Q: One leucine, on a helix of the target, is touched by several binder side chains at once. That target is DNA polymerase subunit beta from Okeania sp. SIO2B3, and the binder is an 86-residue minibinder.

Target: MLREQQKVNLKVILAERLKISYSEIAEFCQRWNITELALFGSVLQEDFYPNSDVDILVVYEPYCQLTLSKLLHMQEELETKFGRAVDLVEKAMIKNPYRLSNILKTYQVIYAKQ

Starting binder: SEKIEKIIEKVKEKVKEVLDEPDKLFPLLRKILEEFDPEEAEAIAADAVKMLREEKKKHEKGSERYKELELLEKFLKRHFLDEDNQ

Folding the sequences together gives this model.
Amino acid sequence: MLREQQKVNLKVILAERLKISYSEIAEFCQRWNITELALFGSVLQEDFYPNSDVDILVVYEPYCQLTLSKLLHMQEELETKFGRAVDLVEKAMIKNPYRLSNILKTYQVIYAKQ
Amino acid sequence: SEKIEKIIEKVKEKVKEVLDEPDKLFPLLRKILEEFDPEEAEAIAADAVKMLREEKKKHEKGSERYKELELLEKFLKRHFLDEDNQ
């Protein structure tokens, strides 16, 4: 009953919480060989606070050679853009099926390569 | 099983050998942890995190090597240990 409100609109989240456009996200994904990028966790909820992390789920191009340096630079770039800590999570590396299922029930895709 | 425990011990030794070379350690861990089931990957990741925390102490906070080791520690936690809800 208390939960009459909806999830925060994705357009508002990008513009106001993350201060980034869909086209900027697409350019980031293309540069880093990401085929899908989604938000999950508190960034999609009304209880998102100034010190909340931004949880991001990614799928990389097949056979992409992800290095630690690449991961560091991607994370730092997003943290600079958002002014917040960013948690990059690779979908394929989540082995816990309960956790994966929970993420997939509530996540919001903002970029998918065609 | 005894065979899987033996493999896990070999993985832990391999991790220990390259612990001070995060650029070599990261792809090794990604490949190895992808091949194990969730419980085995969790066990390997938990021990790797312990080793990374000790290695991190050898470096000044904020140094490039400290940041690399910290990111690798967080990578393991985010994907295999679920200590921080994502």
């Amino acid at each position: 009953m208390l939960r009459e409100q909806q999830k925060v609109n994705l357009k508002v989240i990008l513009a106001e919480r993350l201060k980034i456009s869909y086209s900027e996200i697409a350019e980031f994904c293309q540069r880093w060989n990401i085929t899908e990028l989604a938000l999950f966790g508190s960034v999609l909820q009304e209880d998102f606070y100034p010190n909340s992390d931004v949880d991001i789920l990614v799928v990389y191009e097949p056979y992409c050679q992800l290095t630690l340096s690449k991961l560091l630079h991607m994370q730092e770039e997003l943290e600079t853009k958002f002014g917040r800590a960013v948690d990059l999570v690779e979908k394929a590396m989540i082995k816990n099926p309960y956790r994966l299922s929970n993420i997939l029930k509530t996540y919001q895709v903002i970029y998918a390569k065609q | 099983s005894e065979k899987i425990e033996k493999i896990i011990e070999k993985v832990k030794e391999k991790v220990k050998e390259v612990l001070d070379e995060p650029d070599k350690l990261f792809p090794l861990l990604r490949k190895i942890l992808e091949e194990f089931d969730p419980e085995e990957a969790e066990a390997i990741a938990a021990d790797a995190v312990k080793m990374l925390r000790e290695e991190k102490k050898k470096h000044e906070k904020g140094s490039e090597r400290y940041k690399e080791l910290e990111l690798l520690e967080k990578f393991l936690k985010r994907h295999f240990l679920d200590e921080d809800n994502q």

How do the two meet?

A: The leucine is the target's Leu68, which forms a hydrophobic patch with its Leu66, Leu71 and Leu72. The binder's second and fourth helices cover this patch and reach the target's Asp87, Glu90, Met93 and Lys95. All structures and effects on binding here are computed, not measured. Each round makes substitutions in the parent sequence, meaning the binder's best design so far.

Q: Characterise the effect of Glu68 to Asp with Leu71 to Arg, both in the binder's fourth helix.

A: Predicted binding suffers badly. Asp68 still touches the target's Leu68, but Arg71 keeps only the target's Leu72, giving up its Leu68 and Leu71. A charge probably suits this greasy patch poorly, though either substitution could contribute.

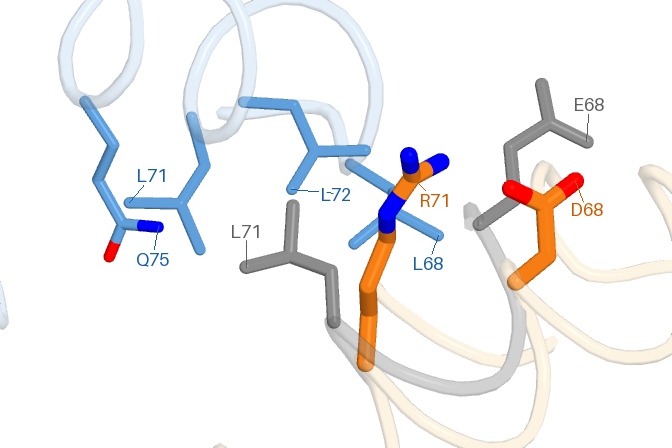
Leu71 to Arg and Glu68 to Asp near the target's Leu68, Leu71 and Leu72, with old side chains gray, new ones orange and target residues blue. These views use one predicted model apiece and draw its polar contacts as dashes; the description keeps to bonds found in a majority of the models.

Q: Does the variant with Arg30 to Val, in the second helix, and Leu71 to His retain less affinity than the parent sequence?

A: Yes, much less in the model. Val30 touches the target's Met93, but the arginine's salt bridge to Glu90 and its contact with Leu66 are gone. His71 trades the target's Leu71 for Gln75. Both the lost charge pair and a polar ring among leucines are plausible costs.

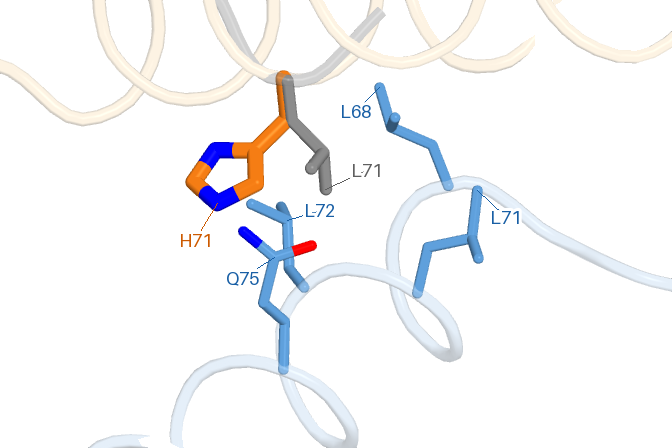
Leu71 to His beside the target's Leu68, Leu71, Leu72 and Gln75.

Q: Does Leu71 to Ile with Leu72 to Ser reduce the binder's affinity?

A: Yes, predicted affinity decreases. Ile71 keeps the target's leucines and adds Gln75, while the small, polar Ser72 only grazes the target's Leu68. Other contacts shift both ways, so thinner cover over that leucine is just one possible cause.

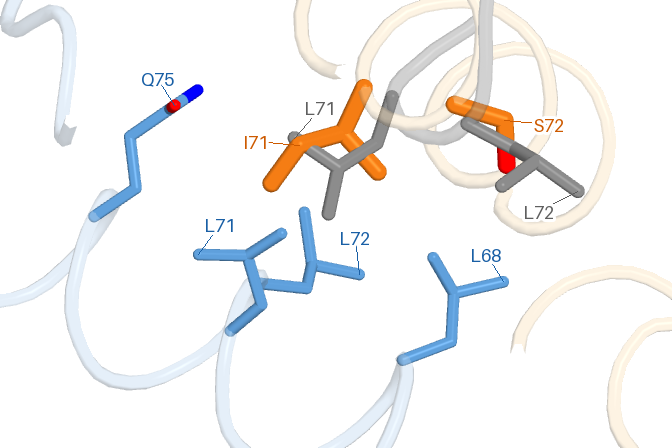
Leu71 to Ile and Leu72 to Ser facing the target's Leu68, Leu71 and Leu72.

Q: Characterise the effect of Arg78 to Val with His79 to Phe, further along the fourth helix.

A: Computed binding suffers greatly, and the variant cannot be placed reliably. In the parent sequence, Arg78 pairs with the target's Asp87 and hydrogen-bonds to Gln75. His79 lies against the target's Val89, Glu90 and Met93, bonding to the Glu90 backbone. Neither new side chain can form such bonds, which may explain the result.

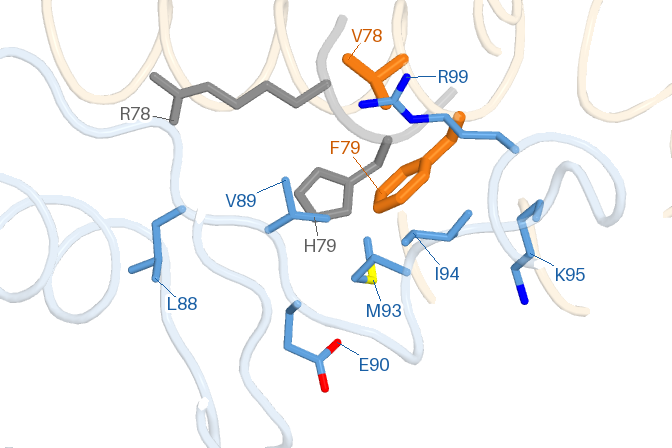
His79 to Phe and Arg78 to Val near the target's Val89, Glu90, Met93 and Arg99.

Q: Does the variant with Phe36 to Asp, in a loop, and Glu68 to Trp retain less affinity?

A: Yes, it is predicted to retain far less, with no trustworthy binding arrangement. Phe36 only brushes the target's Lys95, and Glu68 rests on the target's Leu68. Tryptophan may crowd the interface, or losing phenylalanine may unsettle the binder's loop.

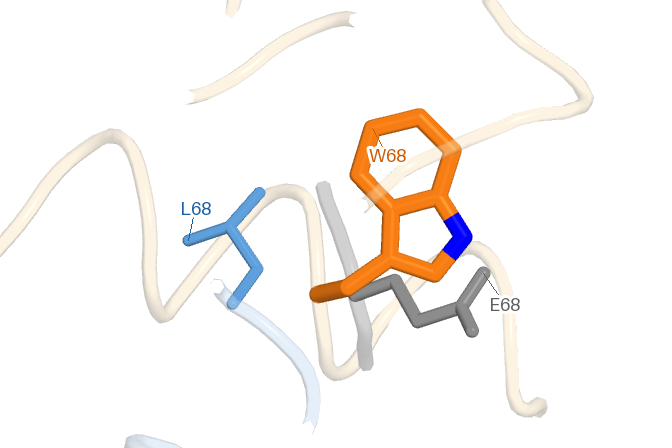
Glu68 to Trp beside the target's Leu68.

Q: Does Phe26 to Ile, in the second helix, reduce affinity?

A: Yes, modelled affinity falls steeply. The ring spans the target's Leu66, Thr67, Leu68 and Leu71, whereas isoleucine reaches only Leu66 and Leu68. New hydrogen bonds from the binder's Asp23 to the target backbone do not compensate. Being hydrophobic is apparently not enough here without the ring's breadth.

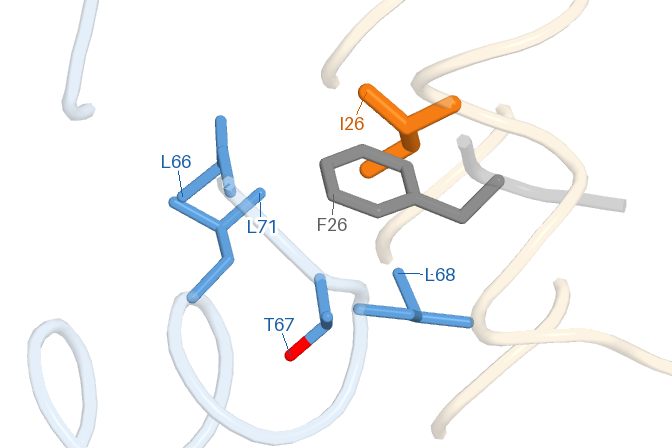
Phe26 to Ile against the target's Leu66, Thr67, Leu68 and Leu71.

Q: Characterise the effect of Asp23 to Glu, a turn earlier in that helix.

A: Predicted binding improves, and this becomes the parent sequence. Either residue merely skims the target's Leu68, so local contacts do not explain the gain. Elsewhere, the binder's Lys67 and Lys74 form salt bridges with the target's Glu76 and Asp87, respectively, perhaps through a small shift in seating.

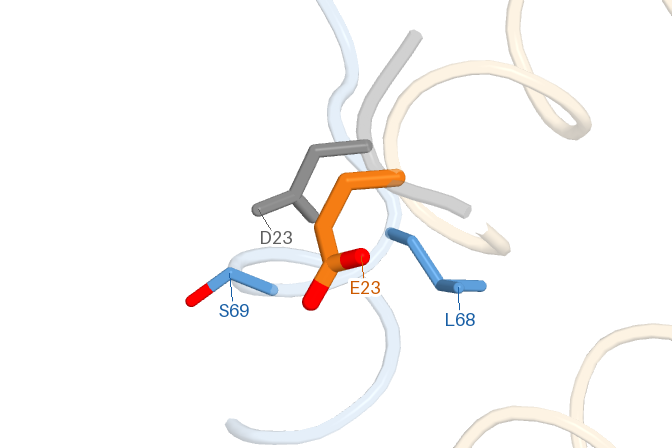
Asp23 to Glu near the target's Leu68 and Ser69.

Q: Does the variant with Phe26 to His and Lys74 to His retain less affinity?

A: Yes, far less by prediction. His26 bonds to the backbone of the target's Leu66 and touches Thr67 and Leu68, but misses Leu71. In the fourth helix, His74 loses the salt bridge to the target's Asp87. Shorter and mostly uncharged, histidine seems a poor stand-in for lysine, though the two costs cannot be separated.

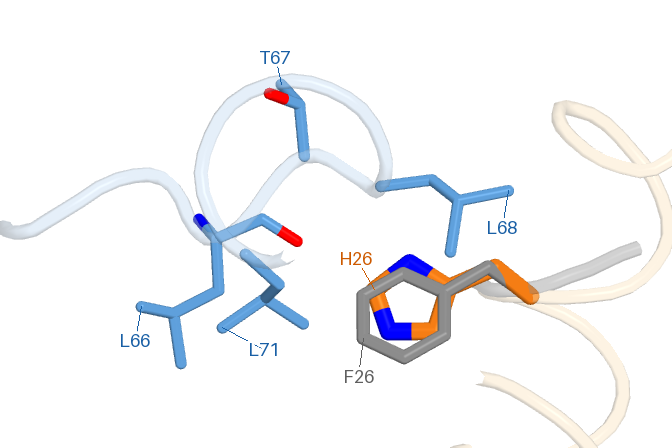
Phe26 to His against the target's Leu66, Thr67, Leu68 and Leu71.

Q: Does Pro22 to Ile, early in the second helix, reduce affinity?

A: Yes, computed affinity decreases. Isoleucine sits more fully on the target's Leu68 than proline does, but the binder's Arg30 leaves the target's Leu66, and its Asp82 loses a salt bridge to the target's Arg99. Proline's rigid ring may help position this helix.

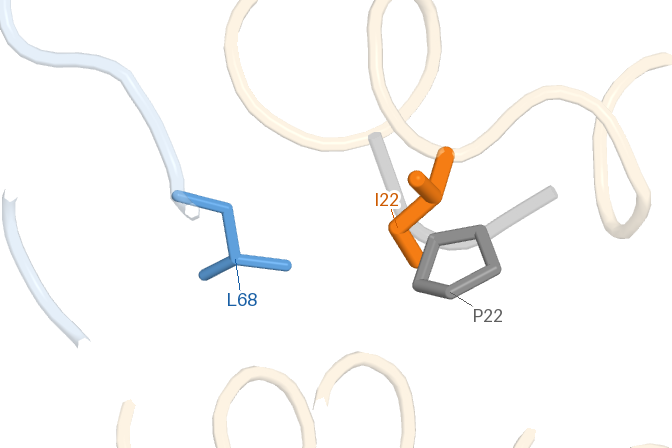
Pro22 to Ile beside the target's Leu68.

Q: Characterise the effect of Glu34 to Asp, at that helix's other end.

A: Predicted binding is essentially unaltered, so the parent sequence stays. Asp34 keeps the backbone hydrogen bond with the target's Lys95 and adds a salt bridge to it, while the binder's Asp82 loses its bridge to the target's Arg99. These changes may roughly cancel.

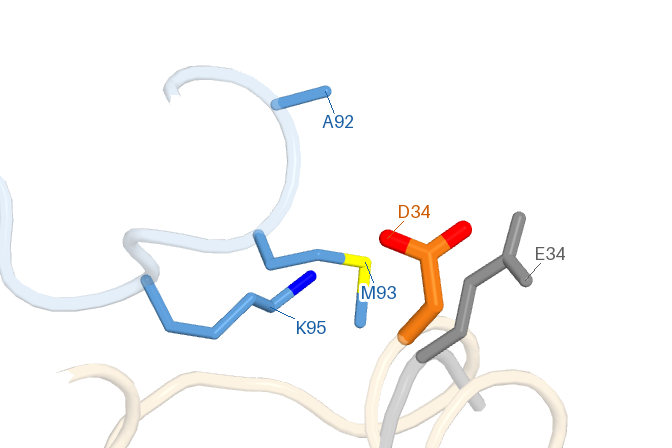
Glu34 to Asp near the target's Met93 and Lys95.

Q: Does the Leu71 to Thr variant retain less affinity?

A: No, it is predicted to hold more, and it is carried forward. Threonine touches the same target residues, Leu68, Leu71 and Leu72, and the binder's Phe75 now settles against the target's Leu71. A smaller side chain may make room for that ring. The bulkier Arg, His and Ile fit this reading, though each came with another substitution.

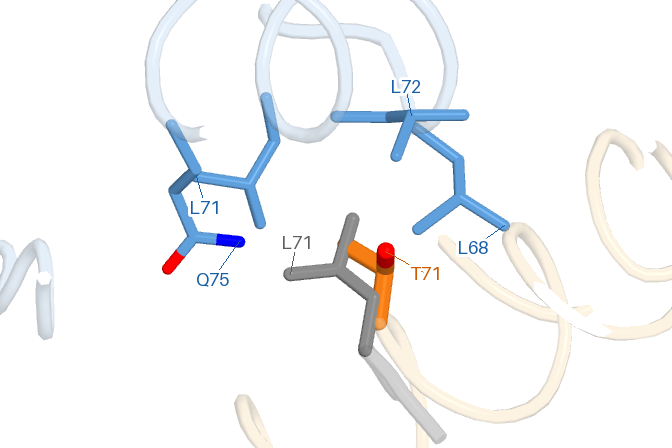
Leu71 to Thr among the target's Leu68, Leu71 and Leu72.

Q: Does Arg30 to Gln with Leu33 to Met, both in the second helix, reduce affinity?

A: Yes, it decreases in the model. Arg30 lies along the target's Leu66 and Met93 and pairs with Glu90. Neutral glutamine loses the pairing and hardly reaches the other two. Met33, like leucine, only grazes the target's Lys95, so position 30 is the likelier cause, as the valine variant also suggests.

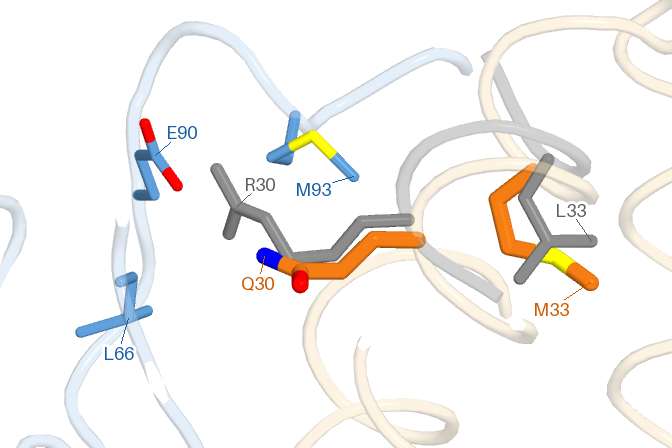
Arg30 to Gln and Leu33 to Met near the target's Leu66, Glu90 and Met93.

Q: Characterise the effect of Pro22 to Trp with Asp82 to Glu, in the loop after the fourth helix.

A: Modelled binding suffers heavily. Trp22 finds no lasting partner, and Glu82 stays as marginal to the target's Arg99 as aspartate. The binder's Lys74 also loses its bridge to the target's Asp87. Removing proline may again disturb the fit, but the contacts at the substituted positions explain little.

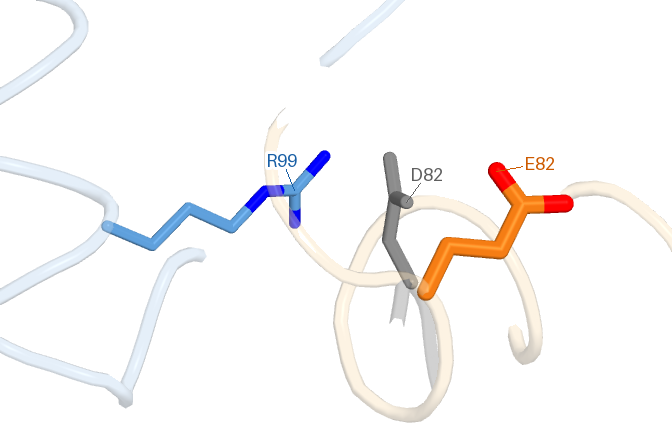
Asp82 to Glu beside the target's Arg99.

Q: Does the variant with Phe75 to Asn, in the fourth helix, retain less affinity?

A: Yes, much less is expected. Asparagine still touches the target's Leu71, but a small amide probably shields it poorly compared with an aromatic ring. The binder's Arg78 also ends up near the target's Arg99, where the positive charges may repel.

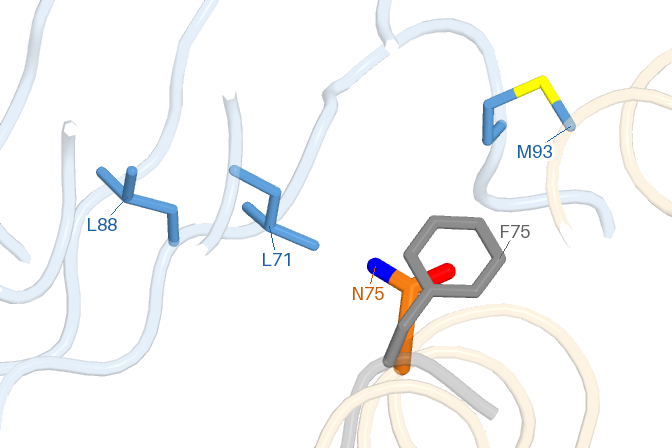
Phe75 to Asn near the target's Leu71, Leu88 and Met93.

Q: Does Glu68 to Tyr with Lys74 to Tyr reduce affinity?

A: Yes, predicted affinity drops sharply, and no dependable complex emerges. Glu68 only skirts the target's Leu68 and Leu72, but Lys74 pairs with its Asp87. Tyrosine cannot supply that charge, and either ring might crowd the interface.

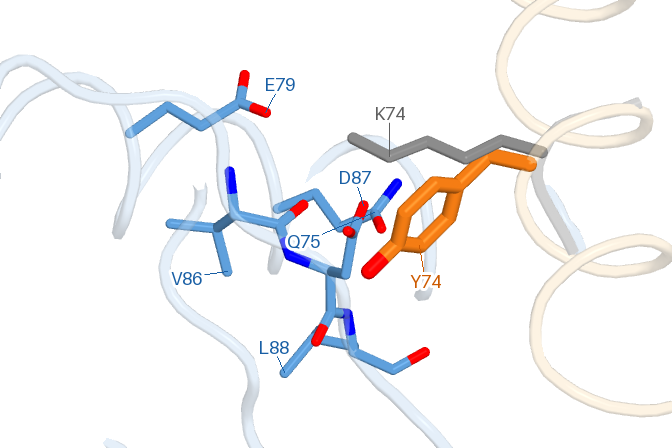
Lys74 to Tyr, laid onto the parent sequence's pose, near the target's Glu79, Val86 and Asp87.

Q: Characterise the effect of Lys74 to Arg with Arg78 to Asn.

A: Predicted binding improves, and both substitutions are kept. Where lysine pairs only with the target's Asp87, Arg74 also bridges to Glu79 and bonds to the Val86 backbone. Asn78 replaces a salt bridge to the target's Asp87 with a hydrogen bond and keeps the backbone bond with Arg99. Arginine's broad charged tip seems to suit the paired acids, while asparagine may ease repulsion from Arg99. Neither substitution is tested alone.

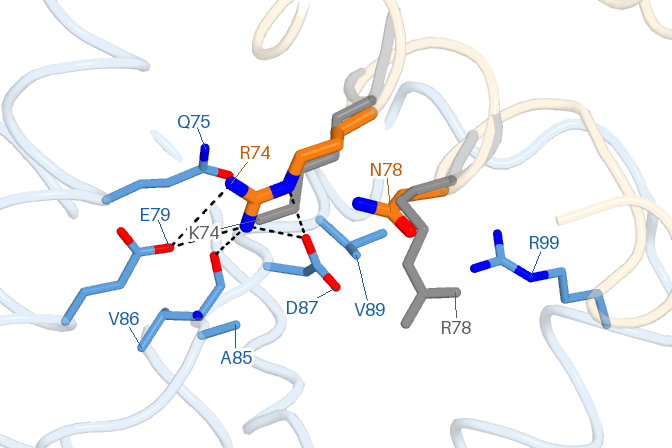
Arg78 to Asn and Lys74 to Arg near the target's Glu79, Val86, Asp87 and Arg99.

Q: Which design is best overall?

A: The one combining Asp23 to Glu, Leu71 to Thr, Lys74 to Arg and Arg78 to Asn. It is predicted to bind far better than the starting design, with a confidently modelled interface.

Final binder: SEKIEKIIEKVKEKVKEVLDEPEKLFPLLRKILEEFDPEEAEAIAADAVKMLREEKKKHEKGSERYKELETLERFLKNHFLDEDNQ

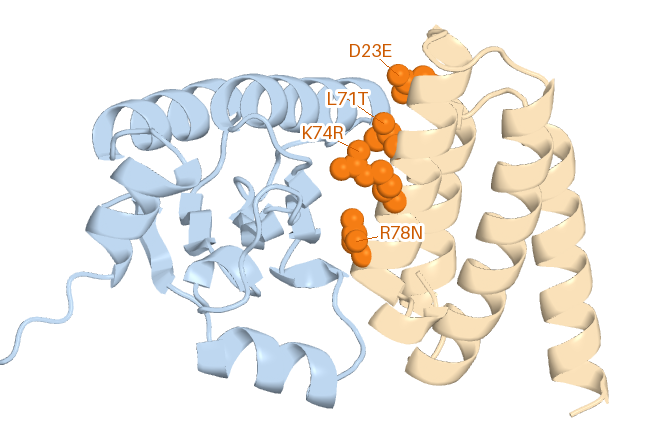
The whole final complex, with the target pale blue, the binder pale orange and side chains that differ from the start as orange spheres.

Q: What does this target want from a binder?

A: Over the target's leucine patch, the predictions favor phenylalanine at binder positions 26 and 75, with a compact threonine at 71. Around the patch, they favor positive side chains facing the target's acids: Arg30 for Glu90, Arg74 for Glu79 and Asp87, and Lys67 for Glu76. The binder's Asn78 and His79 supply hydrogen bonds to the target's strands. They also favor keeping the binder's Pro22 and Glu23, the latter bonding to the backbone of the target's Ser69 in the final model.

They argue against replacing either phenylalanine with something smaller, or the proline with a larger hydrophobic residue. Less certainly, because these substitutions come in pairs, they discourage removing the charge at 30 or 74, large aromatics at 68, a charge at 71, and purely hydrophobic side chains at 78 and 79.